# A nanobody against a bacteriophage Mu GpT domain protein

The target was a bacteriophage Mu GpT domain-containing protein from a marine sediment metagenome, possibly one domain of a longer chain.

Target sequence: MAYTQFTRAQVRTLAYERLDNNTKLWRTDEVNRLINEALRTFNALTGYWKVRVGPIATVADQVFYPLPGTMTNPMVAQWNGKSLNFASLFSMDYSRRAWQSETTTSGGEVPDEPKIWIPVGLTQFAIWPADAVAANSLLFDGVATTPVMSDDGDFIDIGSDELQSILDYVQHLAAFKEGGQEHENTGLLFKNFLKAAAERNGLLLANNAFRAWMGLDKRERQVPQRKREGVGAR

Starting nanobody: QVQLQESGGGLVQPGGSLRLSCIASGRSFNRYSMGWFRQVPGKERTFVSGIDHYFDDTYYVNSVKGRFTISRDRAKNTVYLQMNSLKPEDTAVYYCAAYEAFSTADYWGQGTQVTVSS

This is the structural model for those sequences.
């Protein structure tokens, strides 16, 4: 399997081929936005694009650090080449109330090196214990912020099969301008896109509601919710 | 896999400048984040500067910020390290590296010597 690079112009040309090259109905800037929307949705479902961030220098006694905007979901963290264990903010607060005041020089049961990293919202992370010695190296691997193609020469790295799934979704989204019936008629393209995403996201494949909606689990005839059944519904 | 070749090292006086180049061959260059590391004899390799593969975001060790600039020419499959205001403590063998997120397989060049002395 080989990834290739596709420019925005190349992806748009392929998208227009599916849209009968109708530049009057779908303007170029609109197709460009649909392409970026499909890339964003695919990355949100799969974490397809990966990035390594850092080294970021530690600051003495600093607990919270900004997460660079090029990463949306940090997954693996290292301090000076040594792996850090993940913990949630809730888990840290529940199990160790004073953790935010502890440093690598606190002594006692507090480790003399950072051992844990904690994501904090969408824009920050923390380490525990805080590094009392500045200029040590933090490094993160994770999901990249979705590349946004702003110019025709901008490119993405994507496999050819995944690109076809992106184009399926673009075509489905574009069908809205042809009317609600055509949008519904392209529903198989949307399902193809979601199937390609699920092949890369095992949690999505294991989700019972998703499986029922996609027709992957024939045991479900109706998905009961905690809402009322048989009442005049929405 | 990628193969890396550094060039541009040499002897320079304090306060001088050098530009290191790293040419990549083999698989697609644009898939890799690129970095420069340096090694003084008897010590481990240490990070100098890096540039990420998607956004061209740059990273620098504190001791070189403001003096060194990393850049990438994707058309030539080349990464540069512009080193200005060189100091004797910058004397080292400089290595180019290529790496991906989540990969344990890094690729390294052979190194180029930089010597800063009067």
């Amino acid at each position: 399997m080989a990834y290739t690079q596709f420019t925005r112009a190349q992806v748009r040309t392929l998208a227009y081929e599916r849209l009968d090259n109708n530049t009057k109905l779908w303007r170029t800037d609109e197709v460009n936005r649909l392409i970026n929307e499909a890339l964003r949705t695919f990355n949100a479902l799969t974490g397809y694009w990966k990035v390594r961030v850092g080294p970021i220098a530690t600051v003495a006694d600093q607990v919270f650090y900004p997460l660079p905007g090029t990463m949306t979901n940090p997954m693996v963290a290292q301090w000076n080449g040594k792996s850090l264990n993940f913990a949630s903010l809730f888990s840290m607060d529940y199990s160790r109330r004073a953790w935010q005041s502890e440093t690598t020089t606190s002594g006692g049961e507090v480790p003399d090196e950072p051992k844990i990293w904690i994501p904090v919202g969408l824009t920050q992370f923390a380490i525990w214990p805080a590094d009392a010695v500045a200029a040590n190296s933090l490094l993160f691997d994770g999901v990249a912020t979705t590349p946004v193609m702003s110019d025709d020469g901008d490119f993405i790295d994507i496999g050819s099969d995944e690109l076809q799934s992106i184009l399926d979704y673009v075509q489905h989204l574009a069908a809205f301008k042809e009317g609600g019936q055509e949008h519904e008629n392209t529903g198989l393209l949307f399902k193809n896109f979601l199937k390609a995403a699920a092949e890369r996201n095992g949690l999505l494949l294991a989700n019972n509601a998703f499986r029922a909606w996609m027709g992957l689990d024939k045991r479900e005839r109706q998905v009961p919710q905690r809402k009322r059944e048989g009442v005049g519904a929405r | 896999q990628v193969q890396l070749q550094e060039s541009g090292g040499g002897l320079v006086q304090p306060g001088g400048s050098l530009r290191l180049s790293c040419i990549a061959s083999g698989r697609s260059f644009n898939r890799y984040s690129m970095g420069w590391f340096r090694q003084v004899p008897g010590k481990e390799r240490t990070f100098v500067s890096g540039i990420d593969h998607y956004f061209d975001d740059t990273y620098y060790v504190n001791s070189v910020k403001g003096r060194f600039t990393i850049s990438r020419d994707r058309a030539k499959n080349t990464v540069y390290l512009q080193m200005n205001s060189l100091k004797p403590e910058d004397t080292a063998v400089y290595y180019c590296a290529a790496y991906e997120a989540f990969s344990t397989a890094d690729y390294w060049g052979q190194g180029t010597q930089v010597t800063v002395s009067s």

The site lay across target strands bearing K50 to V53, M75, V76, D141 and G142, bordered by loop residues such as W49, P55 and T70. Both chains are numbered sequentially, without an antibody numbering scheme. Each variant was made from the best design up to that point, called the parent. All structures and effects described here are a structural model's predictions, plausible but untested by experiment.

## CDR3 and CDR2 on the central strands

The double replacement A101K+F102R in CDR3 was predicted to weaken binding greatly. In the parent, A101 lay against target K50, V51, R52 and D141, while F102 nestled among target K50, M75, V76, D141 and G142. The variant could not be placed reliably on the target. Two long cations probably suited this partly nonpolar, lysine-flanked patch poorly, though their effects could not be separated.

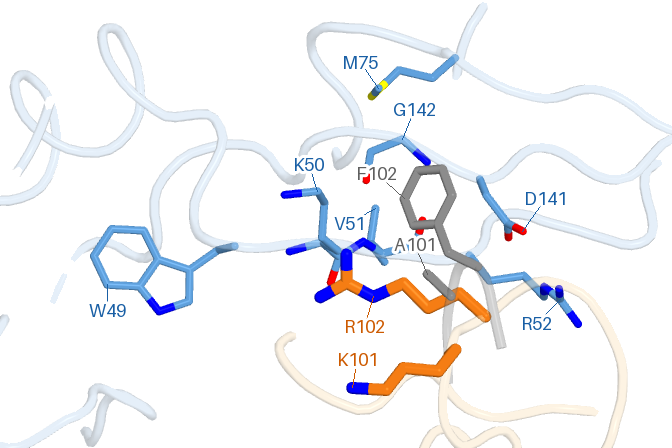
A101K+F102R overlaid on the parent's pose near target K50, R52, M75 and D141, with old side chains gray, new ones orange and target residues blue. Dashes in these pictures mark polar contacts in a single prediction; the text counts only contacts that most of the models share.

H53W, in CDR2, was computed to be unfavorable. The histidine had formed a hydrogen bond to the backbone of target K50, and with tryptophan no dependable binding mode emerged. The larger ring may have been unable to keep that bond in the space available. The starting design remained the parent.

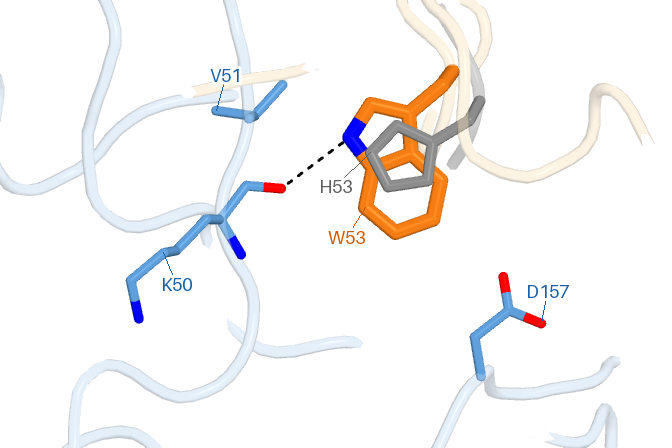
H53W beside target K50, V51 and D157.

Y59W+A101P+S103E was predicted to stabilize the complex and became the parent. In CDR2, Y59 had rested on target G54, whereas W59 also reached V53 and P68, nonpolar partners for a broad indole ring. P101 kept the alanine's contacts with target K50, V51 and R52, lost D141, and may have stiffened CDR3. E103, like the serine, only grazed target R52. Elsewhere, binder F55 gained packing against target V51 and A144, and binder D57 a hydrogen bond to target T70. No single replacement could be credited.

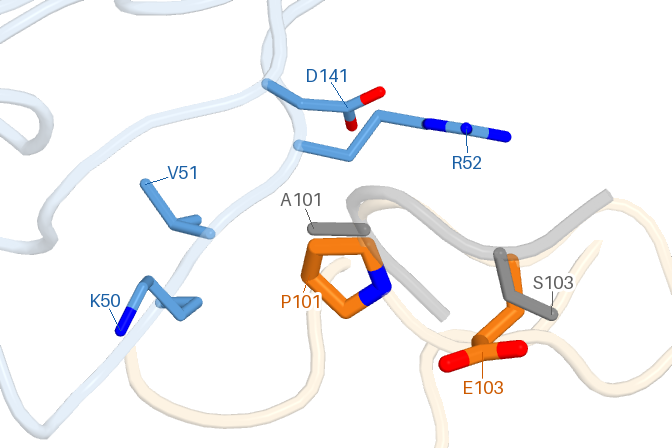
A101P+S103E with target K50, V51, R52 and D141.

## The aromatic contacts

F102Y was predicted to diminish binding sharply. The parent's phenylalanine sat against target M75, V76 and their neighbors, with its backbone hydrogen-bonded to target D141. Adding a hydroxyl left the nanobody's placement uncertain, perhaps because a polar group is costly to strip of water in such surroundings.

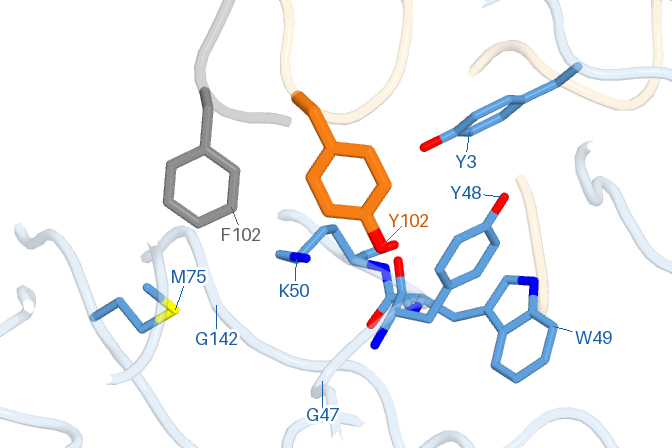
F102Y superimposed on the parent's pose near target Y48, K50, M75 and G142.

The same chemical change in CDR2, F55Y, was computed to be strongly unfavorable. F55 had touched target V51, T70, A144 and T145, all of which carry methyl groups, and the variant yielded no trustworthy complex. This surface seemed to prefer a wholly nonpolar ring.

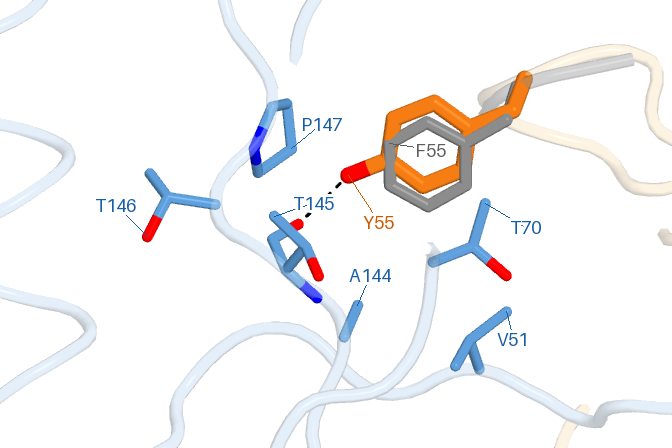
F55Y among target V51, T70, A144 and T145.

Y54D was predicted to destabilize the complex severely. Binder Y54 had packed against target W49 and P147 and hydrogen-bonded to W49. With aspartate, no clear binding geometry was found. A short, charged side chain presumably covered these rings poorly and was harder to remove from solvent.

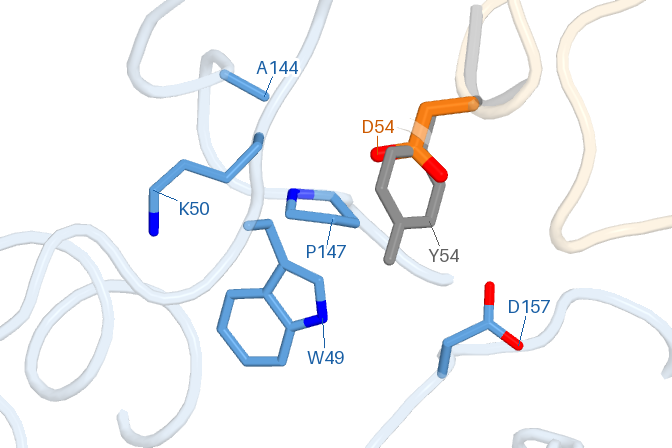
Y54D overlaid on the parent's pose near target W49, P147 and D157.

## The margins of CDR1 and CDR3

With R31L in CDR1, binding was predicted to weaken markedly, and the parent was again kept. R31 had only brushed target Y3, Q5 and D157, yet the leucine variant had no well-defined position. Such light contacts did not explain the size of the effect, although a longer-range attraction to D157 may have been lost.

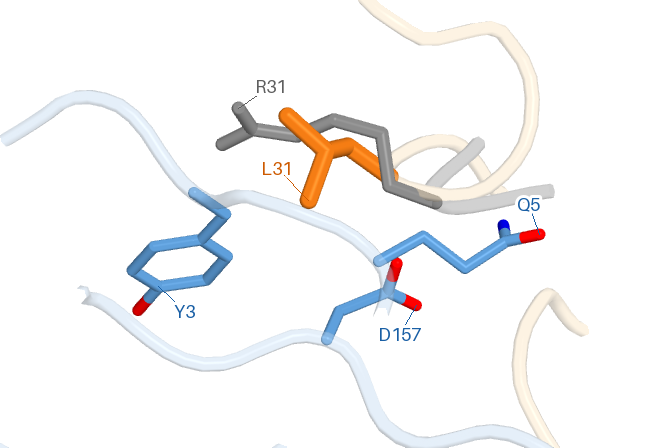
R31L near target Y3, Q5 and D157.

A105Y, in CDR3, was predicted to boost binding and was carried forward. The alanine had made no lasting contact with the target, while the tyrosine just reached target R52. Aromatic rings can associate favorably with arginine, but so marginal a contact offered only a tentative explanation.

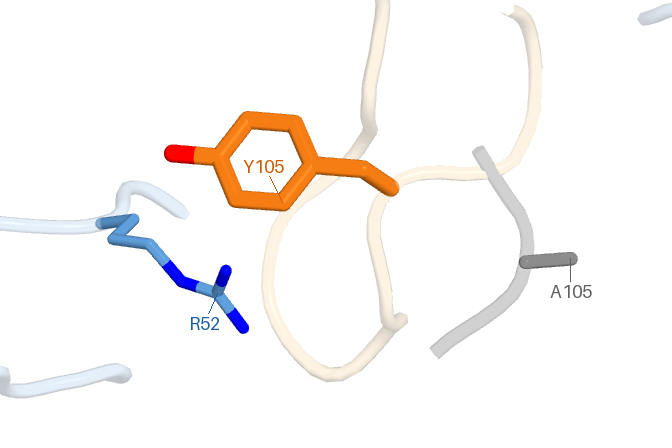
A105Y beside target R52, with the parent laid onto the variant's pose.

## Around target W49 and R52

Y54L was predicted to strengthen binding, and this variant became the parent. By then Y54 was packing against target W49, P147 and I156, with hydrogen bonds to W49 and the backbone of D157. Leucine retained only the packing on W49. Nearby, binder D52 gained contact with target V51 as binder F55 lost it, and binder H53 recovered its hydrogen bond to the target K50 backbone. Taken with Y54D, this suggested that position 54 needed nonpolar bulk more than hydrogen bonds, and that leucine let CDR2 settle more comfortably.

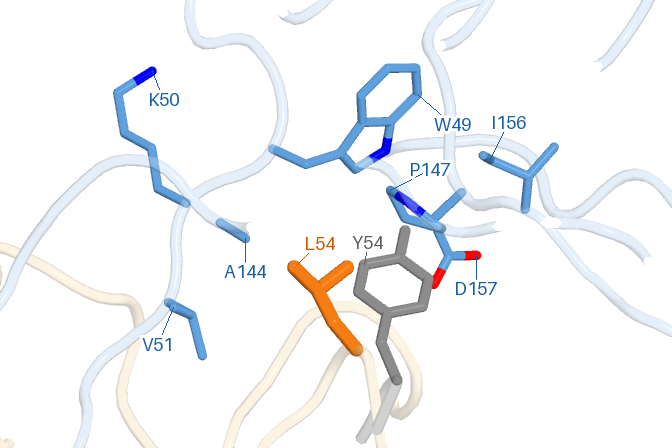
Y54L with target W49, P147, I156 and D157.

The CDR3 pair Y99G+T104A was computed to be favorable, and both replacements were kept. Y99 had leaned on target R52, a contact that glycine gave up, and position 104 made no persistent contact before or after. Binder S33 now met R52, while binder F47 reached target L139 and binder F55 returned to target V51. Removing the ring may have allowed a closer fit, but neither replacement was tested alone.

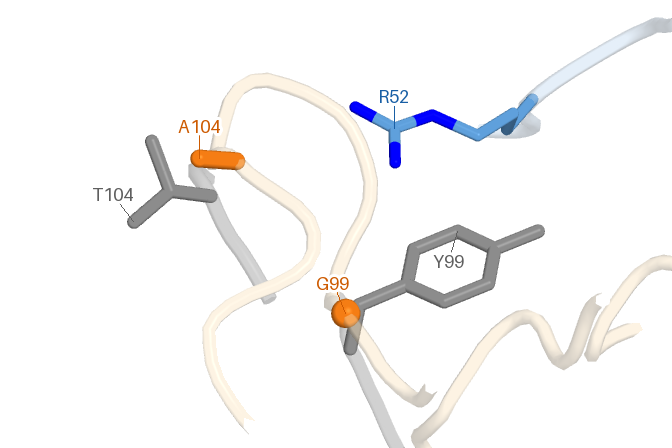
Y99G+T104A near target R52.

## CDR1 and the CDR3 tip

N30R+P101L+F102Y was predicted to destabilize the complex substantially. R30 lay against target Q5 without the hydrogen bond that N30 had made, while L101 and Y102 kept their predecessors' partners. Binder L54 and F55 gained contact with target P147, but hydrogen bonds were lost from binder D57 to target T70 and from binder N62 to the target A134 backbone. Tyrosine could thus be accommodated at 102, though its earlier result alone suggested that it contributed to the penalty.

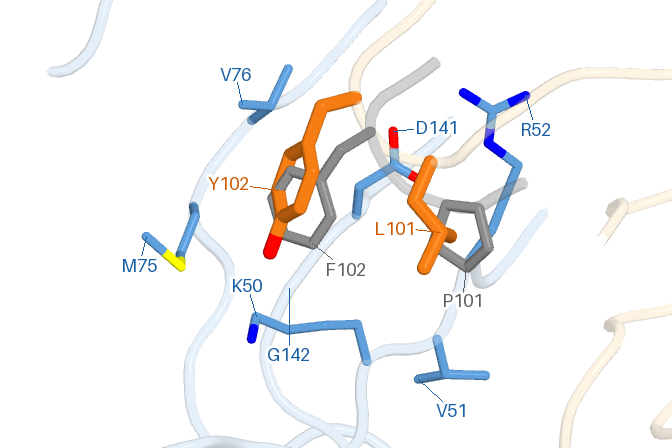
P101L+F102Y against target K50, R52, M75, V76 and D141.

F102V, made on the unchanged parent, was computed to be highly unfavorable. Phenylalanine had spanned the patch from target K50 to M75 and V76, whereas the valine variant lacked a credible bound arrangement. Valine, though nonpolar, was probably too short and branched to stand in for a flat ring.

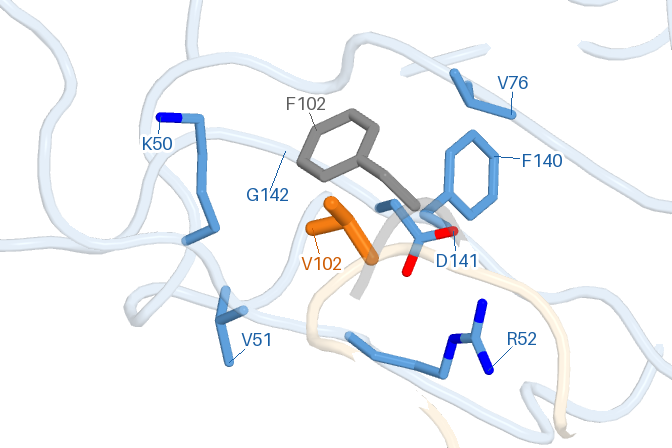
F102V superimposed on the parent's pose near target K50, V76, D141 and G142.

R31H was predicted to diminish binding greatly. In this parent R31 barely reached target M1, yet histidine left the complex poorly defined. Again the contacts gave no explanation. Leucine and a mostly neutral histidine both lack arginine's charge and reach, so either property may have mattered.

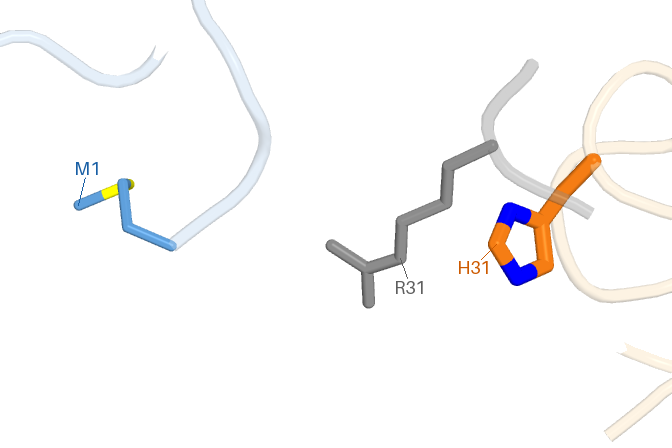
R31H beside target M1.

For S33T+F102L, binding was predicted to weaken drastically, and the parent stood. S33 had contacted target R52, and F102 the patch around target M75, but the variant could not be positioned with confidence. Loss of the ring was a plausible cause given the other results at 102, although threonine's extra methyl group might also have crowded R52.

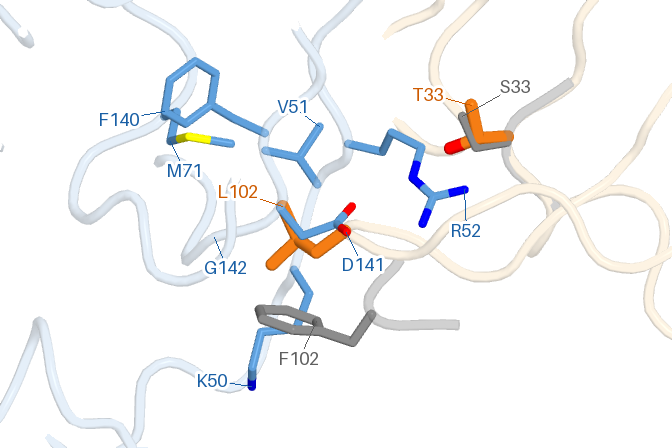
S33T+F102L overlaid on the parent's pose near target K50, R52, D141 and G142.

## The interface as a whole

The best design carried Y54L+Y59W+Y99G+A101P+S103E+T104A+A105Y. Together these replacements were predicted to strengthen binding greatly over the start, and the interface was modelled with confidence.

Final nanobody: QVQLQESGGGLVQPGGSLRLSCIASGRSFNRYSMGWFRQVPGKERTFVSGIDHLFDDTWYVNSVKGRFTISRDRAKNTVYLQMNSLKPEDTAVYYCAAGEPFEAYDYWGQGTQVTVSS

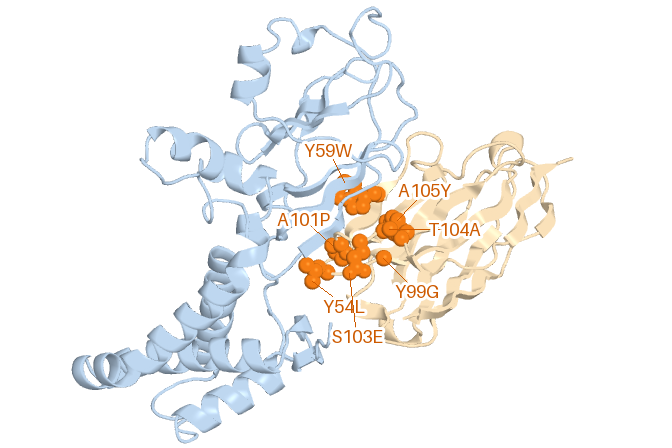
The final complex, with the target pale blue, the nanobody pale orange and side chains that differ from the start as orange spheres.

The predictions favored a largely nonpolar binding face: phenylalanine at 102 against target K50, M75 and V76, phenylalanine at 55 against target V51, T70 and A144, and leucine at 54 against target W49. They also favored histidine at 53, bonded to the target backbone, tyrosine at 105 beside target R52, and arginine at 31 despite its sparse contacts. A broad W59, a compact P101 and a minimal G99 were supported only in combination with other replacements, while binder N30, D57 and N62 supplied surrounding hydrogen bonds. The changes to avoid, by these predictions, were a hydroxyl on either phenylalanine, a smaller aliphatic group at 102, an acid at 54, a bulky ring at 53 and the loss of R31.